# Antibody Fv variants against bacterial ribosome hibernation promoting factor

The target was bacterial ribosome hibernation promoting factor: MDIRIQAIHFDATEQLKAFIQKKLEKLTRFADDIQAAEVVLKVVKPEVSNNKEASIKLKVNGADFFVDKTGNSFEESVDLCIDVLKRKLEKHKEA

The starting Fv, with VH and VL each numbered sequentially: VH: QVQLVQSGAEVKKPGASVKVSCKASGYTFTNQEINWMRQAPGQGLEWMGWILPRSGFITYADKFQGRVTFTLDTSISTAYMELSRLRSDDTAVYYCARPANRIGGPGFAYWGQGTLVTVSS VL: DVVMTQSPLSLPVTLGQPASISCRSSQSLQDSVGSTYLHWYLQKPGQSPQLLIYLVSKRASGVPDRFSGSGSGTDFTLKISRVEAEDVGVYYCMQKGLDPDTFGQGTKLEIK

Folding the sequences together gives this model.
């Protein structure tokens, strides 16, 4: 899986990048042939809590899947995205 | 006709290493994780970790971190598990397994036949 | 690690009677969208484990209707409506959603 991580107006730490990469590689436990993942991280509405947005686009043979989630940390937001993507990938294989 | 065929039984002395092979057929080897489990005599199943052949991504269970190594030879669709510094309580049947793709979902639908490793002095 | 606790550990059953096996996890197995990665395996004597039930309640290919799974959160049950001789073996629950993957201790089903 080719993984691209983009942080908007900040620098993601190596620990955060490694966390995201590990979570994305584990998606292969739920689907065949994921070719690429594009991850965009940004703080939305910086004056409020619960403002860490993660957007993930997966490229799979025959389909693209997109999800965004906002949480209190980028790790939480990525985990929320992963849960949705697992469900979408399972439904795609069953269809 | 997915198959996972493991190498034969081994007898080892304490302090040695063992390398168990798991040859896959009937599917695209690079598309599916390979998990390793073991089962000591009279005991339950214990997960040792997994490897994804496409990327080489590996997770080891904490208990085995530092003693176990997963490797691949993708040219012959084979996964390997090597366990070093063997102790008598490493005596077990070692299994490789993979999940189903559609039918059976994420559960381990295909298992190798098991490889008995006996560690005795 | 998520601890999976099975009960009973030994289950003698009369042929044709129902059997029920409990599996409890040390934390919820349900994710944020309601998926629960809880699976059941049967290991018949001298054989590798075989997948019986996946995602709590779905039967694997070739598994008879007399097997059913249920539960949510931390409490899960495998039921056999009428036990047959071929059902003898050790039953394991497993969770795959939380690292590391973990198995229950096993429940040995025997015909008495």
């Amino acid at each position: 899986m080719d993984i691209r991580i983009q942080a908007i107006h900040f620098d993601a730490t190596e620990q955060l990048k490694a966390f995201i990469q590990k979570k994305l590689e584990k998606l292969t436990r739920f689907a065949d042939d994921i070719q690429a993942a594009e991850v965009v991280l940004k703080v939305v509405k910086p004056e409020v809590s619960n403002n860490k947005e993660a957007s993930i686009k997966l490229k799979v043979n025959g389909a693209d899947f997109f999800v965004d989630k906002t949480g209190n940390s980028f790790e939480e937001s990525v985990d929320l995205c992963i849960d949705v993507l697992k469900r979408k990938l399972e439904k795609h294989k069953e269809a | 006709q997915v198959q996972l065929v493991q190498s034969g039984a081994e007898v080892k002395k304490p302090g040695a290493s063992v390398k168990v092979s798991c040859k896959a057929s009937g599917y695209t080897f690079t598309n599916q994780e390979i998990n390793w489990m073991r089962q000591a005599p009279g005991q339950g199943l214990e997960w040792m970790g997994w490897i994804l052949p496409r990327s080489g991504f590996i997770t080891y269970a904490d208990k085995f971190q530092g003693r176990v190594t997963f490797t691949l030879d993708t040219s012959i669709s084979t996964a390997y598990m090597e366990l070093s510094r063997l102790r008598s309580d490493d005596t077990a049947v070692y299994y490789c397994a993979r999940p189903a793709n559609r039918i059976g979902g994420p559960g381990f639908a295909y298992w190798g036949q098991g490889t008995l490793v006996t560690v005795s002095s | 690690d998520v601890v999976m606790t099975q009960s009973p550990l030994s289950l003698p059953v009369t042929l044709g009677q129902p059997a029920s096996i409990s599996c409890r996890s040390s934390q919820s197995l349900q994710d944020s969208v309601g998926s629960t990665y809880l699976h059941w395996y049967l290991q018949k004597p001298g054989q590798s484990p075989q997948l019986l039930i996946y995602l709590v309640s779905k039967r694997a290919s070739g598994v008879p209707d007399r097997f059913s799974g249920s539960g949510s959160g931390t409490d899960f049950t495998l039921k056999i409506s009428r036990v047959e001789a071929e059902d003898v073996g050790v039953y394991y629950c497993m969770q795959k959603g939380l690292d590391p993957d973990t198995f229950g201790q096993g429940t040995k089903l025997e015909i008495k």

All structures and binding outcomes here were predicted from modeled complexes, and none was measured.

Round 1. VH Glu33Gln was predicted to make the Fv bind less strongly. In the starting design, which remained the template, this CDR-H1 glutamate formed a salt bridge with target Arg29. Glutamine kept the shape without the charge, and the variant could not be placed reliably on the target. In this setting, the charge probably mattered.

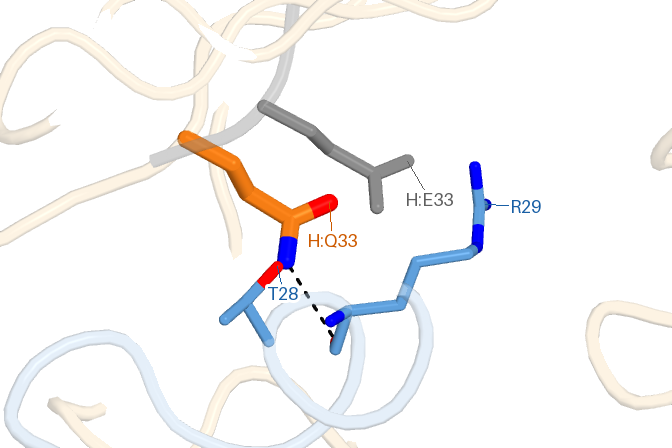
VH Glu33Gln beside target Thr28 and Arg29, with the old side chain gray, the new one orange and target residues blue. These views use one predicted model apiece and draw its polar contacts as dashes; the description keeps to bonds found in a majority of the models.

Round 2. Binding computed for VH Glu33Pro was weaker. No dependable pose emerged, but proline could not have kept the salt bridge to target Arg29, and its ring may also have strained the local backbone.

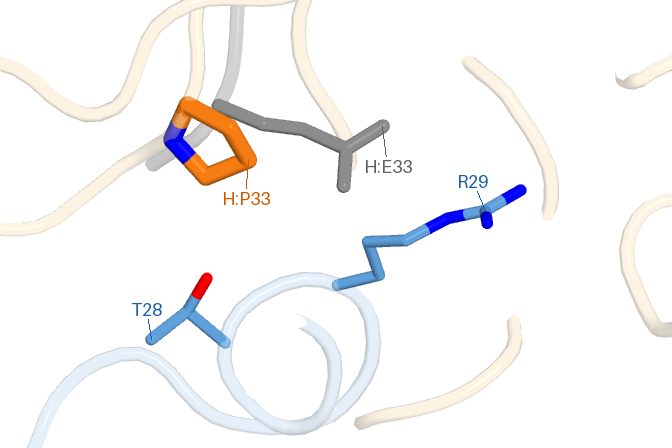
VH Glu33Pro with target Thr28 and Arg29.

Round 3. There was reason to expect weaker binding from VL Asp99Arg. The CDR-L3 aspartate had rested against target Lys26. The variant's placement was uncertain, but a positive charge so near that lysine would plausibly have been repelled.

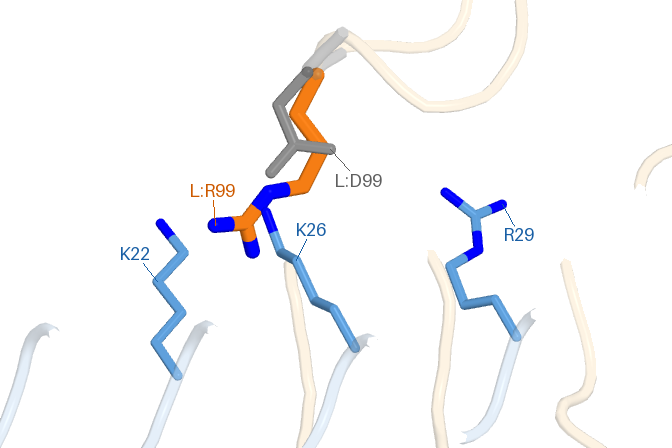
VL Asp99Arg laid onto the template's pose, with target Lys22, Lys26 and Arg29.

Round 4. Compared with the template, VL Val33Leu showed a loss of predicted affinity. This CDR-L1 valine lay against target Asp83, Val84 and Arg87, and its backbone hydrogen-bonded to the arginine. The leucine variant gave no trustworthy pose; the longer side chain may have fitted poorly against the helix.

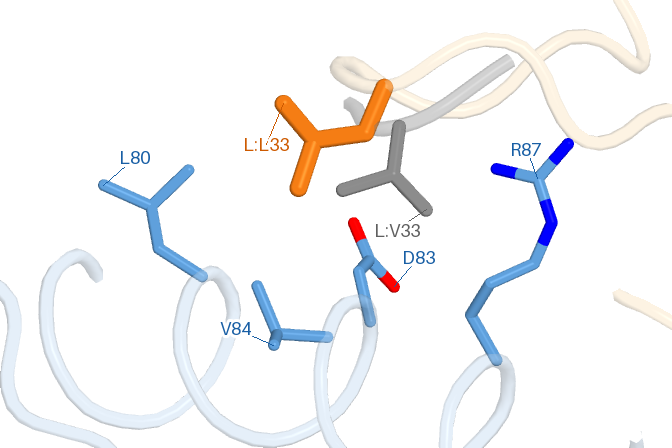
VL Val33Leu superposed on the template's pose, near target Leu80, Asp83, Val84 and Arg87.

Round 5. The VH Glu33Gln + VH Arg102Ser variant was modeled as associating less readily. It gave up the salt bridge to target Arg29, along with a CDR-H3 arginine that had touched target Glu94 and hydrogen-bonded to the backbone of target Ala95. The new contacts were unresolved, and since the glutamine was already unfavorable alone, the serine's share was unclear.

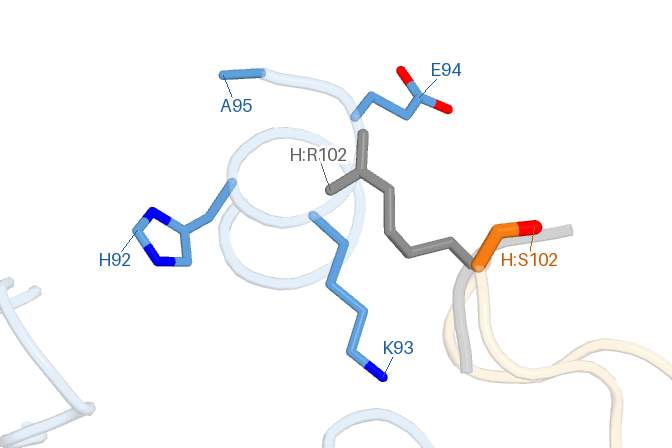
VH Arg102Ser with target His92, Lys93, Glu94 and Ala95.

Round 6. With VL Asp99Met, the Fv was expected to bind less strongly. The aspartate's contact with target Lys26 gave way to an ill-defined complex. Neutral and positive replacements had now both fared worse, suggesting that the acid itself was useful beside the lysine.

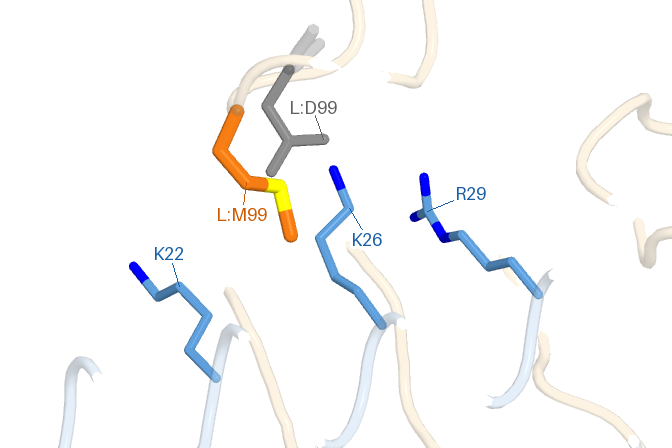
VL Asp99Met with target Lys22, Lys26 and Arg29.

Round 7. For VL Asp31Ile + VL Lys58Phe, the calculation gave weaker binding. The aspartate had sat close to the like-charged target Asp83, but also formed a salt bridge with target Lys86; the CDR-L2 lysine had no consistent target contact. Losing the bridge may have outweighed any relief of repulsion, though the pose was unreliable and neither change was tried alone.

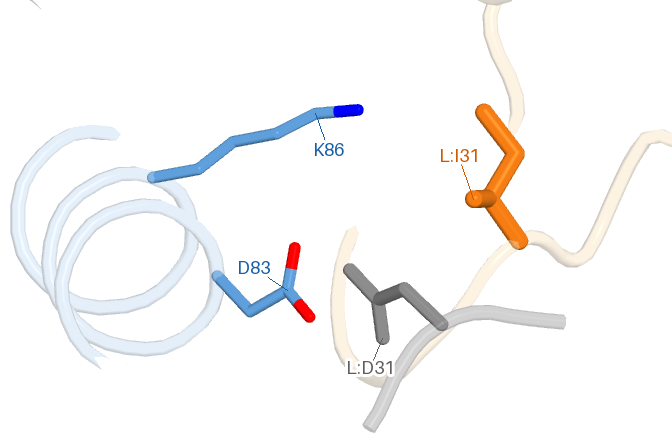
VL Asp31Ile with target Asp83 and Lys86.

Round 8. VH Glu33Gln + VL Asp99Trp could be expected to weaken binding. The pair removed the acids facing target Arg29 and Lys26, and no convincing arrangement took their place. Poorer charge matching was a likely cause, while the effect of tryptophan's bulk could not be separated out.

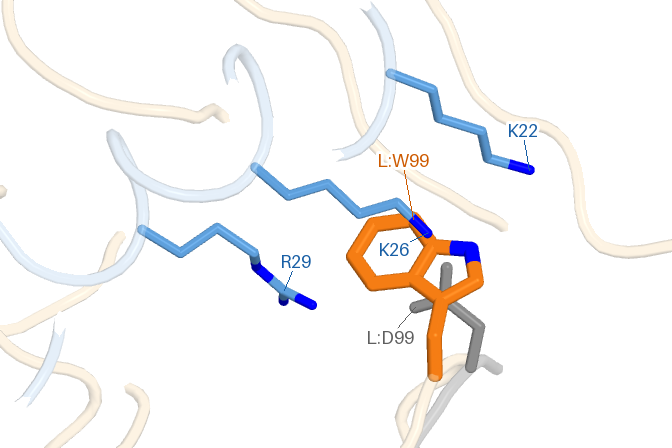
VL Asp99Trp laid onto the template's pose, with target Lys22, Lys26 and Arg29.

Round 9. Relative to the template, VL Val33Trp + VL Ser35Thr lost predicted affinity. The valine had fitted against target Asp83, Val84 and Arg87, whereas the serine only grazed that arginine. Crowding by tryptophan would agree with the leucine result, but two changes and an uncertain pose left that a guess.

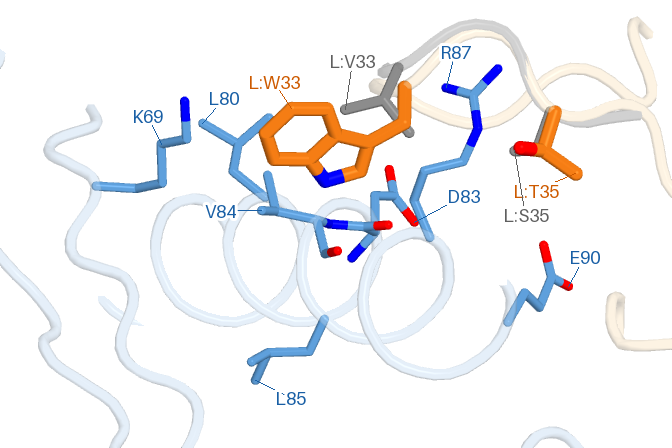
VL Val33Trp + VL Ser35Thr superposed on the template's pose, with target residues including Asp83, Val84, Arg87 and Glu90.

Round 10. The VL Ser32Lys variant was predicted to associate less readily. The serine had hydrogen-bonded to target Asp83 through both backbone and side chain. Lysine offered a complementary charge, yet the model found no secure placement, perhaps because the site suited a short hydroxyl-bearing residue better than a long, flexible one.

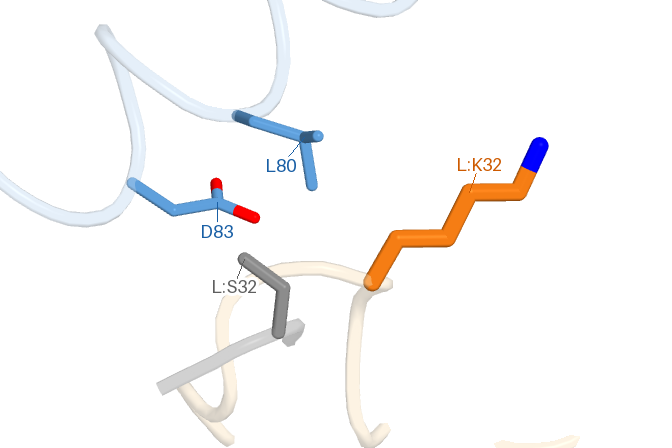
VL Ser32Lys laid onto the template's pose, with target Leu80 and Asp83.

Round 11. Given VH Thr59Tyr, the Fv was predicted to bind less strongly, so the starting design was still the template. The CDR-H2 threonine had only brushed target Lys22, and the tyrosine variant had no well-defined pose. So slight a contact did not explain the loss.

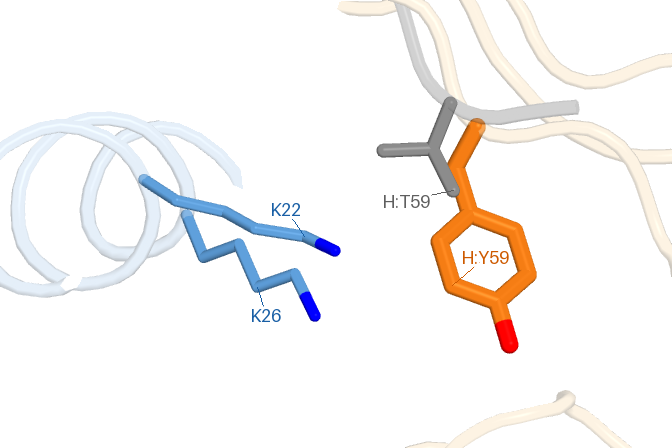
VH Thr59Tyr with target Lys22 and Lys26.

Round 12. Binding computed for VL Lys96Asp + VL Gly97Ser was far tighter, and this variant became the template. The CDR-L3 lysine had pressed a positive charge against target Arg29. Aspartate instead formed a salt bridge with that arginine, and its backbone hydrogen-bonded to target Lys26. Neither glycine nor serine at VL 97 made a steady target contact. Nearby, VH Trp50 traded its contact with target Arg29 for one with Glu25, VH Leu52 also reached target Glu25, and VH Phe57 met target Gln21. Turning repulsion into attraction was the likeliest explanation, although the serine might have helped by shaping the loop.

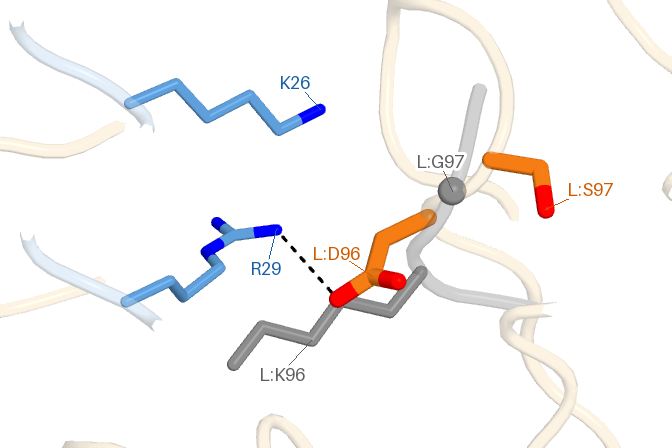
VL Lys96Asp + VL Gly97Ser with target Lys26 and Arg29.

Round 13. There was reason to expect stronger binding from VL Leu55Ile, and it was carried forward. The CDR-L2 leucine had leaned on target Glu90, which isoleucine touched only lightly. The contacts did not account for the gain.

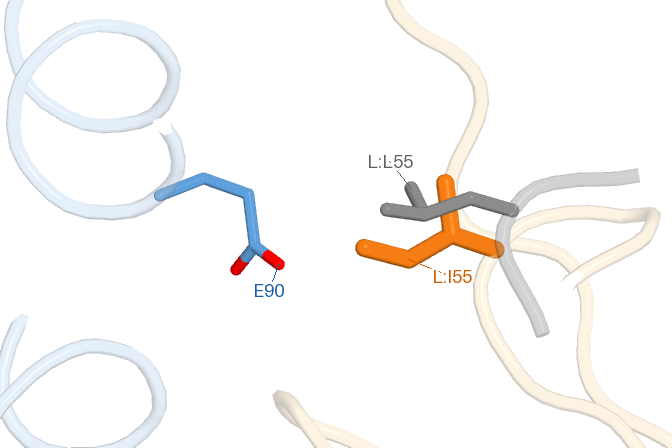
VL Leu55Ile with target Glu90.

Round 14. Against the updated template, VH Glu33Gln showed a gain in predicted affinity and was kept. The salt bridge was gone, but glutamine still lay against target Arg29 and hydrogen-bonded to it, to target Thr28 and to the backbone of target Lys26. VH Asn31 also gained contact with target Asp32, and VH Asn101 with target Ala31. The same change had been unfavorable in round 1. Plausibly, with VL Asp96 now pairing with the arginine, the charge at VH 33 had become dispensable, and an amide able to both donate and accept hydrogen bonds served better.

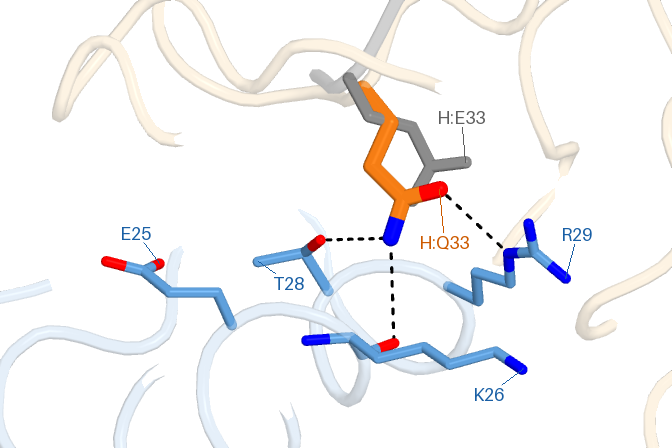
VH Glu33Gln with target Glu25, Lys26, Thr28 and Arg29.

Round 15. The VH Pro106Ala variant was modeled as associating about as readily as the template, which was retained. The CDR-H3 proline had contacted target Arg29 and Phe30, and alanine kept only the latter. The contacts just gained by VH Asn31 and VH Asn101 also disappeared, suggesting that neither they nor the proline ring contributed much.

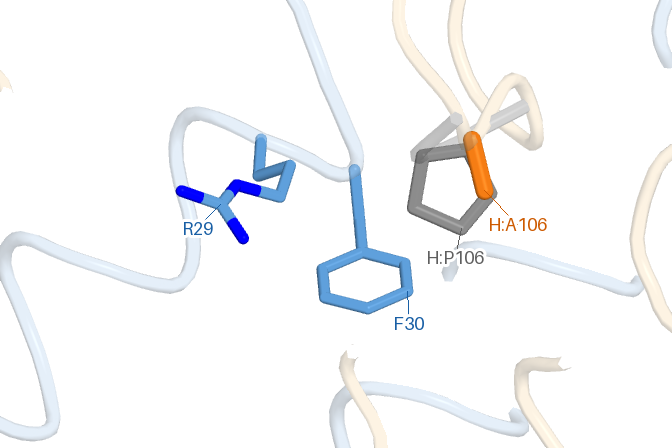
VH Pro106Ala with target Arg29 and Phe30.

The best design came from round 14 and carried VH Glu33Gln + VL Leu55Ile + VL Lys96Asp + VL Gly97Ser. Its interface was modeled with confidence, and its predicted binding was far better than that of the starting Fv.

Its sequence: VH: QVQLVQSGAEVKKPGASVKVSCKASGYTFTNQQINWMRQAPGQGLEWMGWILPRSGFITYADKFQGRVTFTLDTSISTAYMELSRLRSDDTAVYYCARPANRIGGPGFAYWGQGTLVTVSS VL: DVVMTQSPLSLPVTLGQPASISCRSSQSLQDSVGSTYLHWYLQKPGQSPQLLIYIVSKRASGVPDRFSGSGSGTDFTLKISRVEAEDVGVYYCMQDSLDPDTFGQGTKLEIK

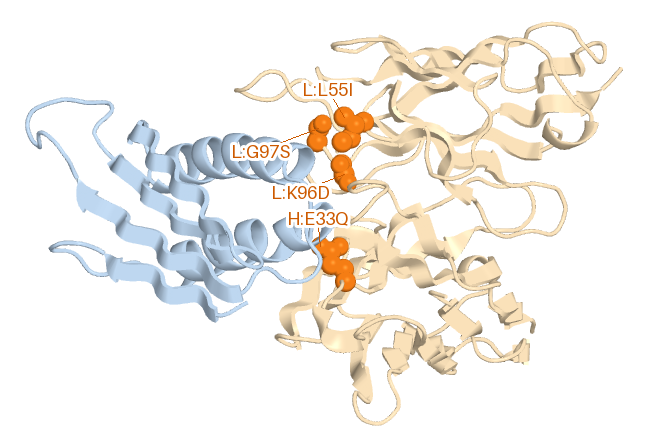
The whole final complex, with the target pale blue, the Fv pale orange and side chains that differ from the start as orange spheres.

Overall, the predictions favored an acidic CDR-L3 facing the target's basic helix. VL Asp96 paired with target Arg29, VL Asp99 with target Lys23 and Lys26, and VL Asp101 with target Lys26 and Arg29. With those acids present, neutral hydrogen bonding from VH Gln33, alongside VH Asn35, suited the arginine, while VH Trp50, Leu52 and Phe57 supplied aromatic and aliphatic packing along the same helix. On the other helix, the models favored compact residues, with VL Ser32 bonding to target Asp83 and VL Val33 fitting against target Val84 and Arg87. VL Tyr37 and VL Ile55 met target Glu90.

The predictions argued against positive charge at VL 96 or 99, larger side chains at VL 32, VL 33 or VH 59, and proline at VH 33, though most of these were tried only in the starting design. They favored giving up the acid at VH 33 only once the like charge beside target Arg29 had been replaced by another acidic partner.